Q: Which surface of the target, a putative pre-16S rRNA nuclease from Pseudomonadota, does this 66-residue minibinder cover?

Target sequence: MSTLAMPDVPSHLHTFLAFDYGLKRTGVAVGSRLLRSAQPQGTIQAVGEARFAPIEARIREWQPDALVVGVPFHPDGASHENTERARKFARQLRGRYRLPVFEVDERYSTTEALQAGAKDADAAAACIILEQFLRNLP

Starting binder: HLSAAERARLREIFKFIRFLILMMKSHAREQQAEHPGSEIGEFYQEIEEELEEMKAAVDRLLELVQ

This is the structural model for those sequences.
């Protein structure tokens, strides 16, 4: 599946915190449906369960209406080695924080982060993931 | 007393203002990191402190309309 199906995103969800999942690093971005823009918010350097305390701190700080998770695929749409790990991460977020979590196909976002020459590539990738998500909203 | 609908409207407005303040604070922190020990960095440190006071005020407004 080249693009994860976007469920109907309720119109009252305005602010989002997005994650570019990785085994050792998770890029973070925040964005607004009203502004149609996102801003990079650094990188969480943690593995496994250790990542959730910093994630919770970001959720408490920003109080987003929903979360966004990037899901990697090979360019042809085949499952990447991290595809299922990212999906599991999304399920963990739903269970822990009781917020809506939307999944976004990462294939179209990482190149822009590299081309921008971002100082924090993981946070920049999360930002691009979130901007793609916001562009597809009505 | 405000209606539930009016409370919800005010809450959404204050949440958006809070979100903007946080974005401005984030920009200020980034500028401080890019200009350490400089007049520009010190300017953005002062901006961030003022933004923190604004955030506190908005948080109080959110409590008021809960």
């Amino acid at each position: 599946m080249s693009t994860l199906a976007m469920p109907d995103v309720p119109s009252h969800l305005h602010t989002f915190l997005a994650f570019d999942y990785g085994l050792k690093r998770t890029g973070v971005a925040v964005g607004s449906r009203l502004l149609r823009s996102a801003q990079p918010q650094g990188t969480i350097q943690a593995v496994g369960e250790a990542r959730f305390a910093p994630i919770e701190a970001r959720i408490r700080e920003w109080q987003p209406d929903a979360l966004v998770v990037g899901v990697p695929f090979h360019p042809d749409g085949a499952s990447h080695e991290n595809t299922e790990r990212a999906r599991k991460f999304a399920r963990q977020l739903r269970g822990r924080y009781r917020l809506p979590v939307f999944e976004v196909d990462e294939r179209y976002s990482t190149t822009e982060a590299l081309q921008a020459g971002a100082k924090d590539a993981d946070a920049a990738a999360a930002c691009i993931i979130l901007e793609q998500f916001l562009r597809n909203l009505p | 007393h405000l209606s539930a609908a009016e409370r919800a409207r005010l809450r959404e407005i204050f949440k958006f203002i809070r979100f903007l303040i946080l974005m401005m604070k984030s920009h200020a922190r980034e500028q401080q990191a890019e200009h350490p020990g400089s007049e520009i960095g010190e300017f953005y440190q002062e901006i961030e402190e003022e933004l923190e006071e604004m955030k506190a005020a908005v948080d109080r407004l959110l409590e008021l309309v809960q």

A: The binder's first helix lies across the target's strand residues Thr15, Gly31, Gln39 and Gln41, between the loop bearing Leu34 and Leu35 and the helix ending in Glu61 and Trp62. All structures and outcomes here are computed predictions, untested by experiment.

Q: What happens with leucine in place of Phe16 and tryptophan in place of Leu22, both on that binder helix?

A: Predicted affinity is far lower. Phe16 originally rests on target Leu34, and Leu22 on target Glu61 and Trp62. Tryptophan may be too bulky, but no reliable pose emerges to show it.

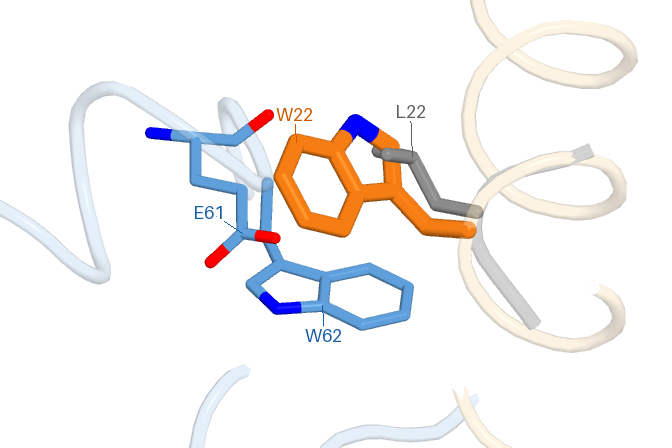
Tryptophan in place of Leu22, overlaid on the earlier pose near target Glu61 and Trp62, with the old side chain gray, the new orange and target residues blue. Only one of the repeated predictions is pictured each time, with dashes for its possible hydrogen bonds; the description keeps to bonds found in a majority of the models.

Q: And glycine in place of Leu22, glutamine in place of Met23, glycine in place of Arg29 and aspartate in place of Glu34?

A: Computed binding drops sharply, and the pose is uncertain. Leu22 and Met23 both cover target Trp62, while the other two lack steady contacts. Lost hydrophobic surface and helix-loosening glycines are plausible causes.

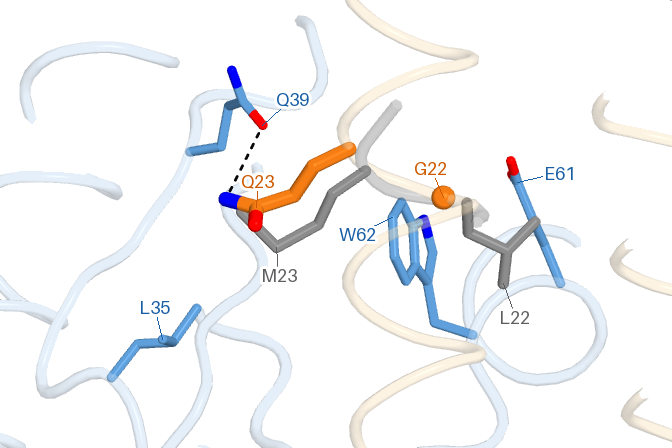
Glutamine in place of Met23 and glycine in place of Leu22, near target Gln39, Glu61 and Trp62.

Q: Methionine in place of Phe16?

A: Predicted affinity is about the same. The pose shifts, and methionine reaches target Leu35 as well as Leu34, so a ring seems unnecessary here.

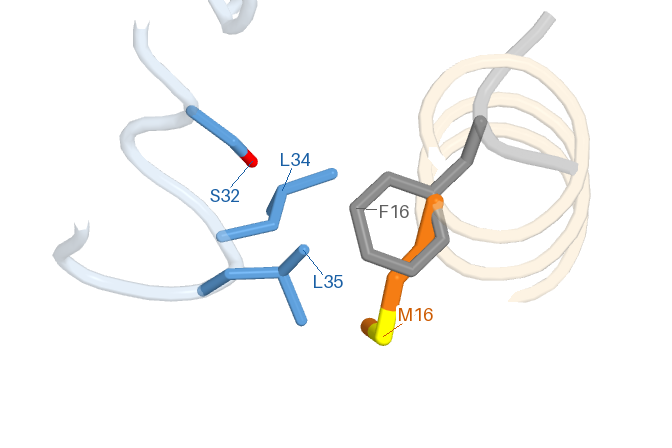
Methionine in place of Phe16, beside target Leu34 and Leu35.

Q: Isoleucine in place of Phe16, with tryptophan in place of Arg18?

A: Computed binding holds level. Isoleucine meets both target leucines. Tryptophan gives up arginine's hydrogen bond to the target's Glu61 backbone and lies against Thr15 and Gln63, so gains and losses may cancel.

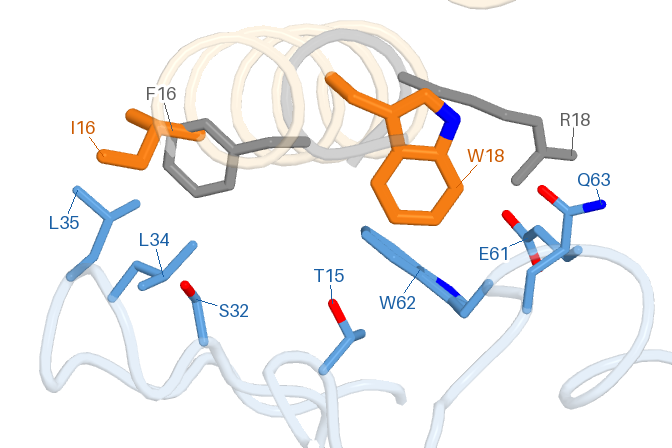
Tryptophan in place of Arg18 and isoleucine in place of Phe16, near target Gln63, Leu34 and Leu35.

Q: Leucine in place of Phe19?

A: Predicted affinity is higher, making this the best design so far. In the middle of the interface, leucine keeps the contacts with target Thr15 and Trp62 and trades Gly31 for Ser32. The smaller side chain may settle more easily against the strands.

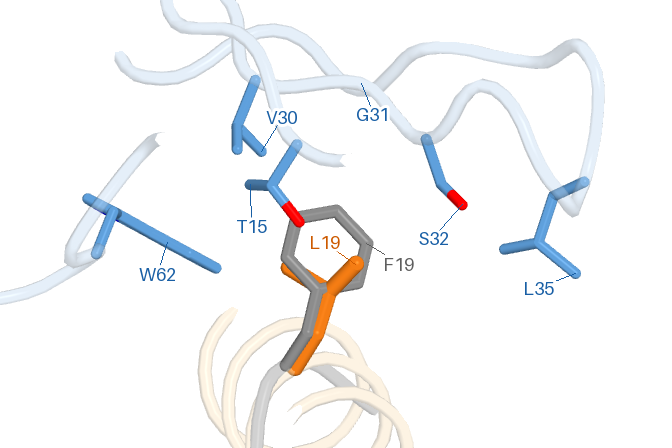
Leucine in place of Phe19, among target Thr15, Gly31, Ser32 and Trp62.

Q: Phenylalanine in place of Leu19, with alanine in place of the terminal Gln66?

A: Computed binding goes down. The ring exchanges target Ser32 for Val30 and Gly31, and position 66 stays clear of the target. This fits the preceding preference for leucine.

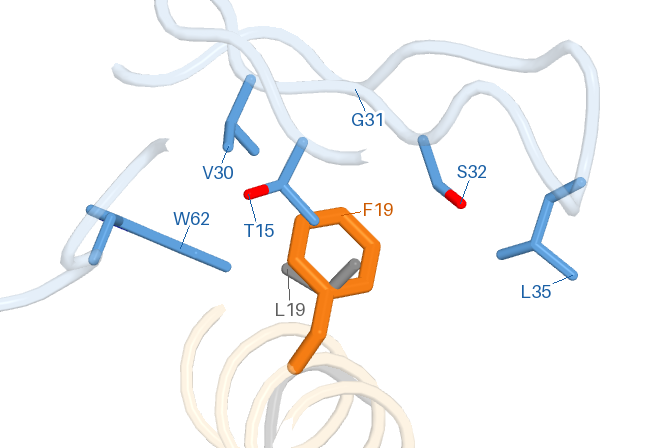
Phenylalanine in place of Leu19, near target Val30, Gly31 and Trp62.

Q: Lysine in place of Arg18, valine in place of Leu22, threonine in place of Met23 and glutamine in place of Glu34?

A: Predicted affinity is much lower, with no dependable pose. The replacements shorten both side chains covering target Trp62, alter the donor to Glu61's backbone, and remove the charge that now pairs with target Lys119. Any could contribute.

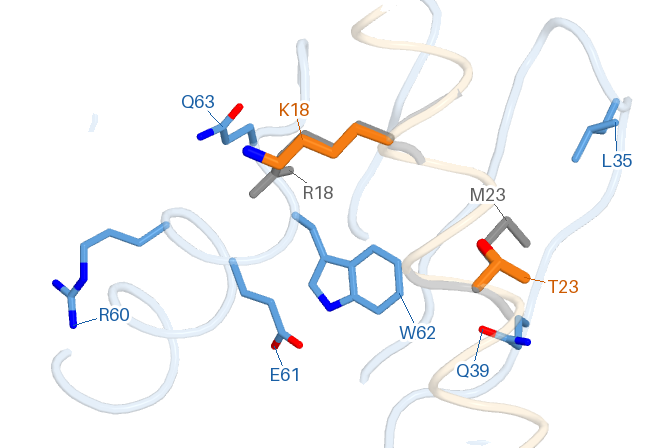
Threonine in place of Met23 and lysine in place of Arg18, overlaid on the earlier pose near target Gln39, Glu61 and Trp62.

Q: Serine in place of Glu12, phenylalanine in place of Arg18, tyrosine in place of Leu19 and tyrosine in place of Leu22?

A: Computed binding falls steeply, and the binder cannot be placed confidently. The original Glu12 and Arg18 hydrogen-bond to target His14 and Glu61, and the new rings may crowd Trp62.

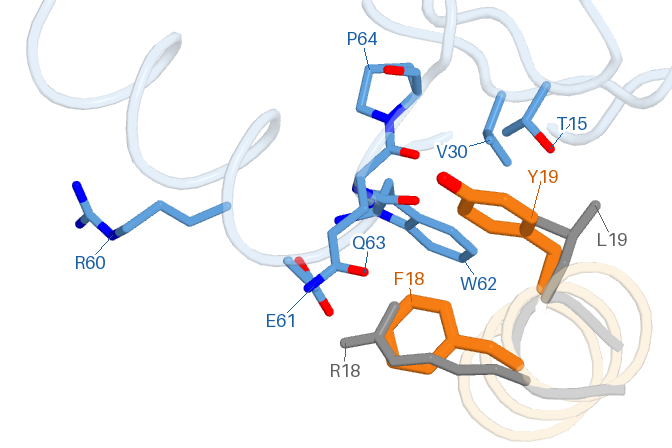
Tyrosine in place of Leu19 and phenylalanine in place of Arg18, overlaid on the earlier pose near target Thr15, Trp62 and Gln63.

Q: Asparagine in place of Leu22?

A: Predicted affinity is far lower. Asparagine still touches target Trp62 and adds a hydrogen bond to Glu61's backbone, but binder Arg18 loses its own bond there, and binder Met23 its backbone bond to target Gln39. A polar amide seems a poor substitute for leucine against the tryptophan ring.

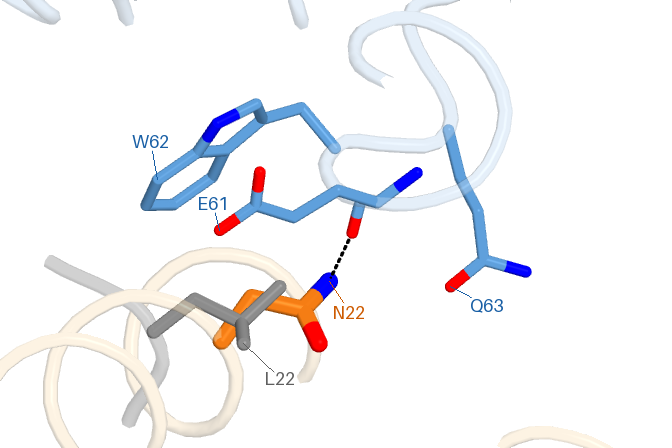
Asparagine in place of Leu22, beside target Glu61 and Trp62.

Q: Tyrosine in place of Phe16, asparagine in place of Arg18, glutamine in place of Ser26 and aspartate in place of Glu34?

A: Computed binding goes down greatly. The old residues engage the target's leucine loop, Glu61, Gln41 and Lys119 respectively. Without a trustworthy pose, the cause remains open.

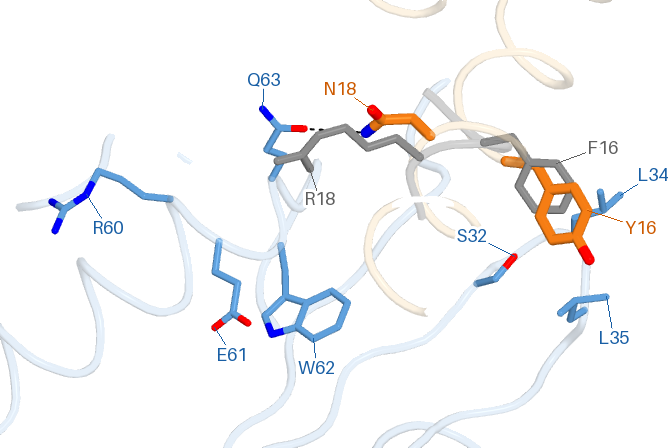
Tyrosine in place of Phe16 and asparagine in place of Arg18, near target Leu34, Leu35 and Glu61.

Q: Tyrosine in place of Leu19, with methionine in place of Leu22?

A: Predicted affinity is lower. Tyrosine adds target Val30 and Gly31, and methionine adds Glu61, but binder Arg18's hydrogen bond moves from Glu61's backbone to Gln63, and binder Leu20 leaves target Leu35. The larger side chains may unseat their neighbors.

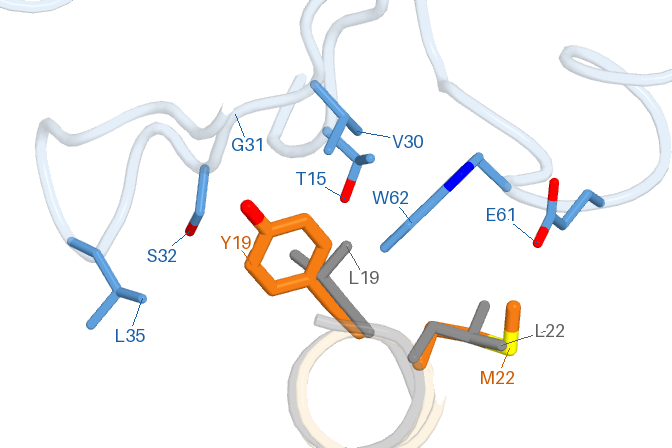
Tyrosine in place of Leu19 and methionine in place of Leu22, near target Val30, Glu61 and Trp62.

Q: Arginine in place of Lys15, with phenylalanine in place of Leu19?

A: Computed binding goes up, and this becomes the best design so far. Arginine keeps lysine's salt bridge with target Asp65 and adds a hydrogen bond to Gln63's backbone, while phenylalanine adds Val30 and Gly31. The design differs from the start only at Arg15, which points to arginine's branched, hydrogen-bonding tip as the source of the gain.

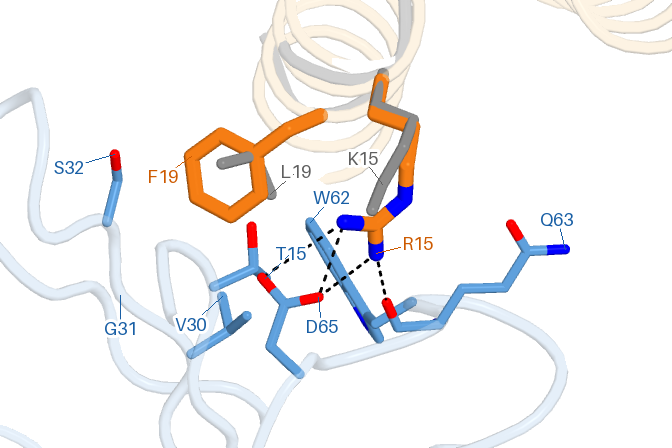
Phenylalanine in place of Leu19 and arginine in place of Lys15, near target Trp62, Gln63 and Asp65.

Q: Tyrosine in place of Phe19, with threonine in place of Ser26?

A: Predicted affinity hardly changes. Tyrosine keeps the ring's contacts except target Val30, and threonine only grazes Gln41, to which serine hydrogen-bonds. That bond appears dispensable in this pairing.

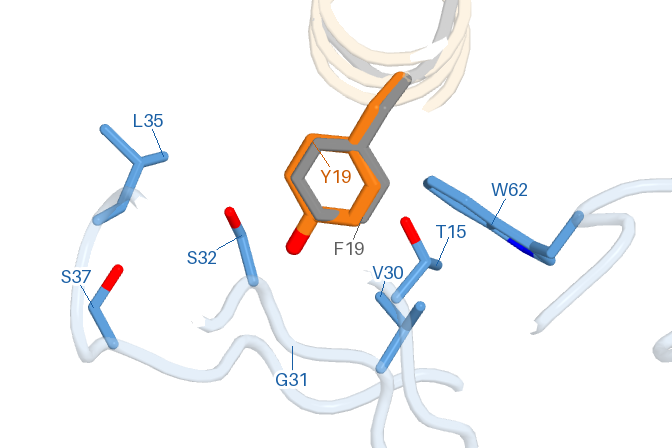
Tyrosine in place of Phe19, near target Thr15, Ser32 and Trp62.

Q: Arginine in place of Ala5, isoleucine in place of Glu12, leucine in place of Lys25 and glutamate in place of Gln31?

A: Computed binding goes down. Isoleucine leans on target His14 as glutamate does, and the other positions, also on the first helix, make no steady contact. The contacts do not explain the loss.

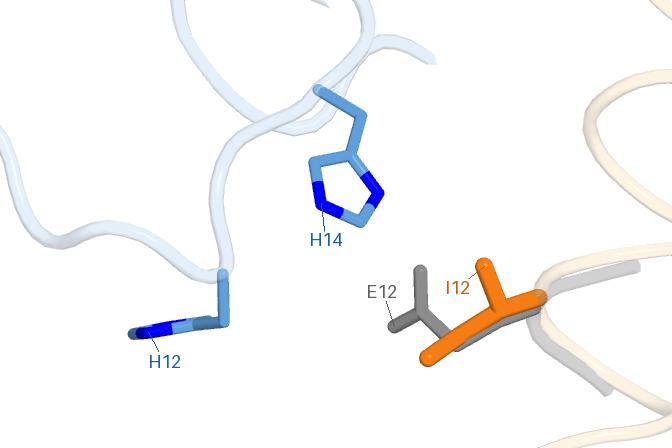
Isoleucine in place of Glu12, near target His12 and His14.

Q: Methionine in place of Phe19, with valine in place of Ser26?

A: Predicted affinity is much lower. Methionine loses target Val30 and Gly31, and valine swaps the Gln41 hydrogen bond for contact with Trp62. Earlier designs tolerate similar losses separately, so the combination or the particular shapes may matter.

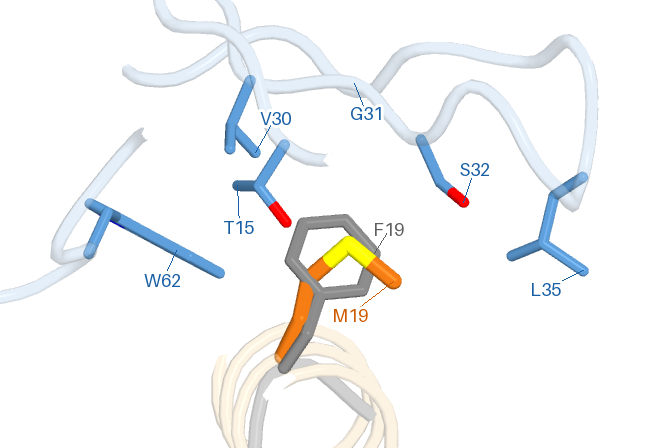
Methionine in place of Phe19, near target Val30, Gly31 and Trp62.

Q: Alanine in place of Arg9, leucine in place of Glu12, leucine in place of Met23 and aspartate in place of Glu48?

A: Computed binding rises, so all four carry forward in the best design so far. Leu12 retains target His14, and Leu23 retains Gln39 and Trp62 but lets go of Leu35. Positions 9 and 48 lie off the interface. Less charge beside His14 or a less flexible side chain on Trp62 might help, but neither is isolated.

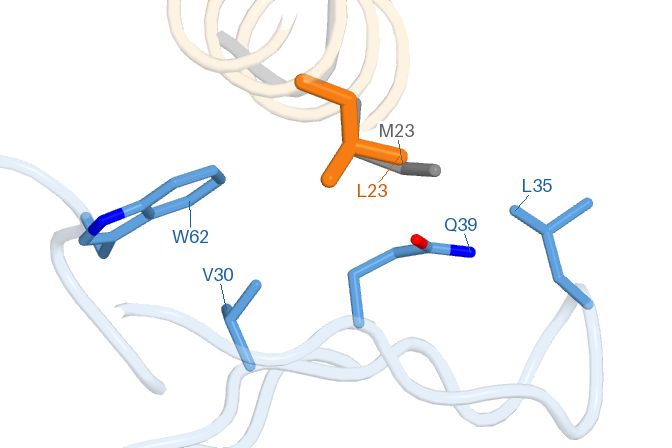
Leucine in place of Met23, near target Leu35, Gln39 and Trp62.

Q: Alanine in place of Gly41 and alanine in place of Gln45?

A: Predicted affinity is essentially unchanged. Both sit on the binder's second helix, without steady target contact before or after.

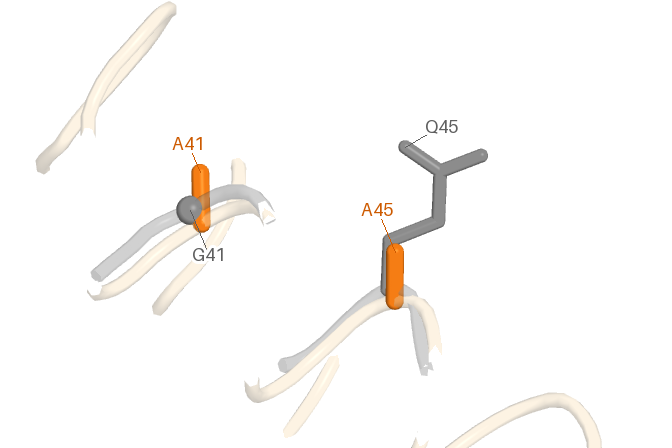
Alanine in place of Gly41 and of Gln45, with no target residue close enough to draw.

Q: Tryptophan in place of Arg18, by itself?

A: Computed binding goes down. Tryptophan lies against target Trp62 and Gln63 but loses the hydrogen bond to Glu61's backbone, and binder Arg15 loses its salt bridge with target Asp65. The earlier tolerance of tryptophan, alongside Ile16, suggests that its cost depends on its neighbors.

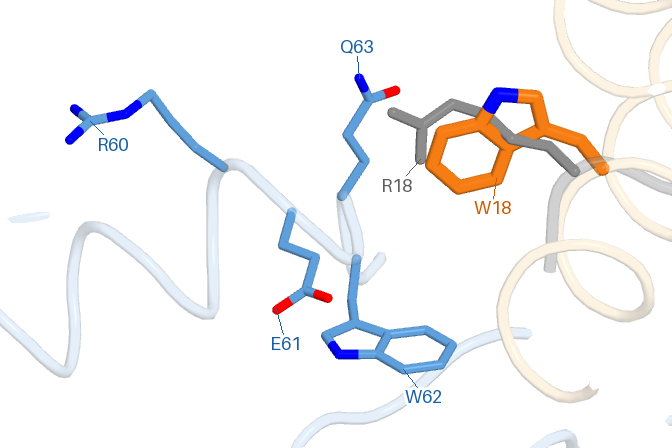
Tryptophan in place of Arg18, beside target Glu61, Trp62 and Gln63.

Q: Methionine in place of Leu20?

A: Predicted affinity stays about level. Either side chain only brushes target Leu35, at the edge of the interface.

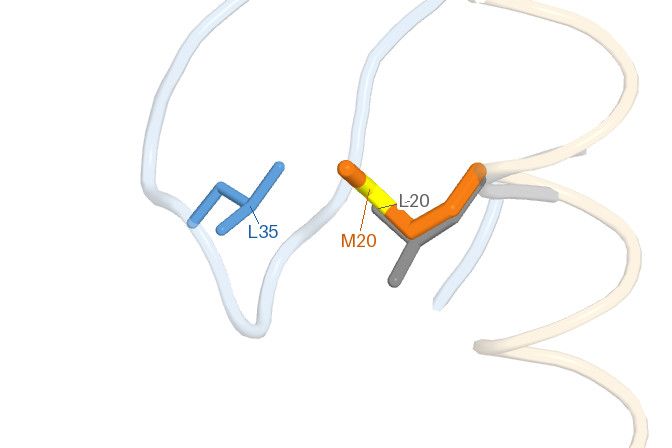
Methionine in place of Leu20, near target Leu35.

Q: Which design is best overall?

A: The one that adds Ala9, Leu12, Arg15, Leu23 and Asp48 to the start. Its predicted affinity is far higher, and its modelled interface is confident.

Final binder: HLSAAERAALRLIFRFIRFLILLMKSHAREQQAEHPGSEIGEFYQEIDEELEEMKAAVDRLLELVQ

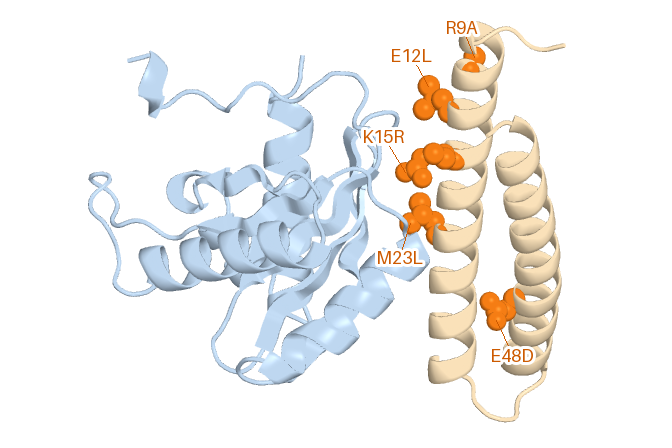
The final complex, with the target pale blue, the binder pale orange and side chains that differ from the start as orange spheres.

Q: What does this target want from a binder?

A: The predictions favor a helix that surrounds target Trp62 with hydrophobic side chains: phenylalanine or leucine at binder position 19, and leucines at 22 and 23. Position 16 suits a nonpolar residue against target Leu34 and Leu35, and Leu12 rests on His14.

At the polar rim, they favor binder Arg15 for target Asp65 and Gln63's backbone, and Arg18 for Glu61's backbone. In the final model, binder Arg29 also pairs with Glu61, and Ser26 hydrogen-bonds to target Gln41.

They argue against a polar residue at 22, where every design that replaces leucine has lower computed binding, and against giving up Arg18 for a bulky ring. Extra contacts are best avoided when they cost the binder its existing hydrogen bonds and salt bridges.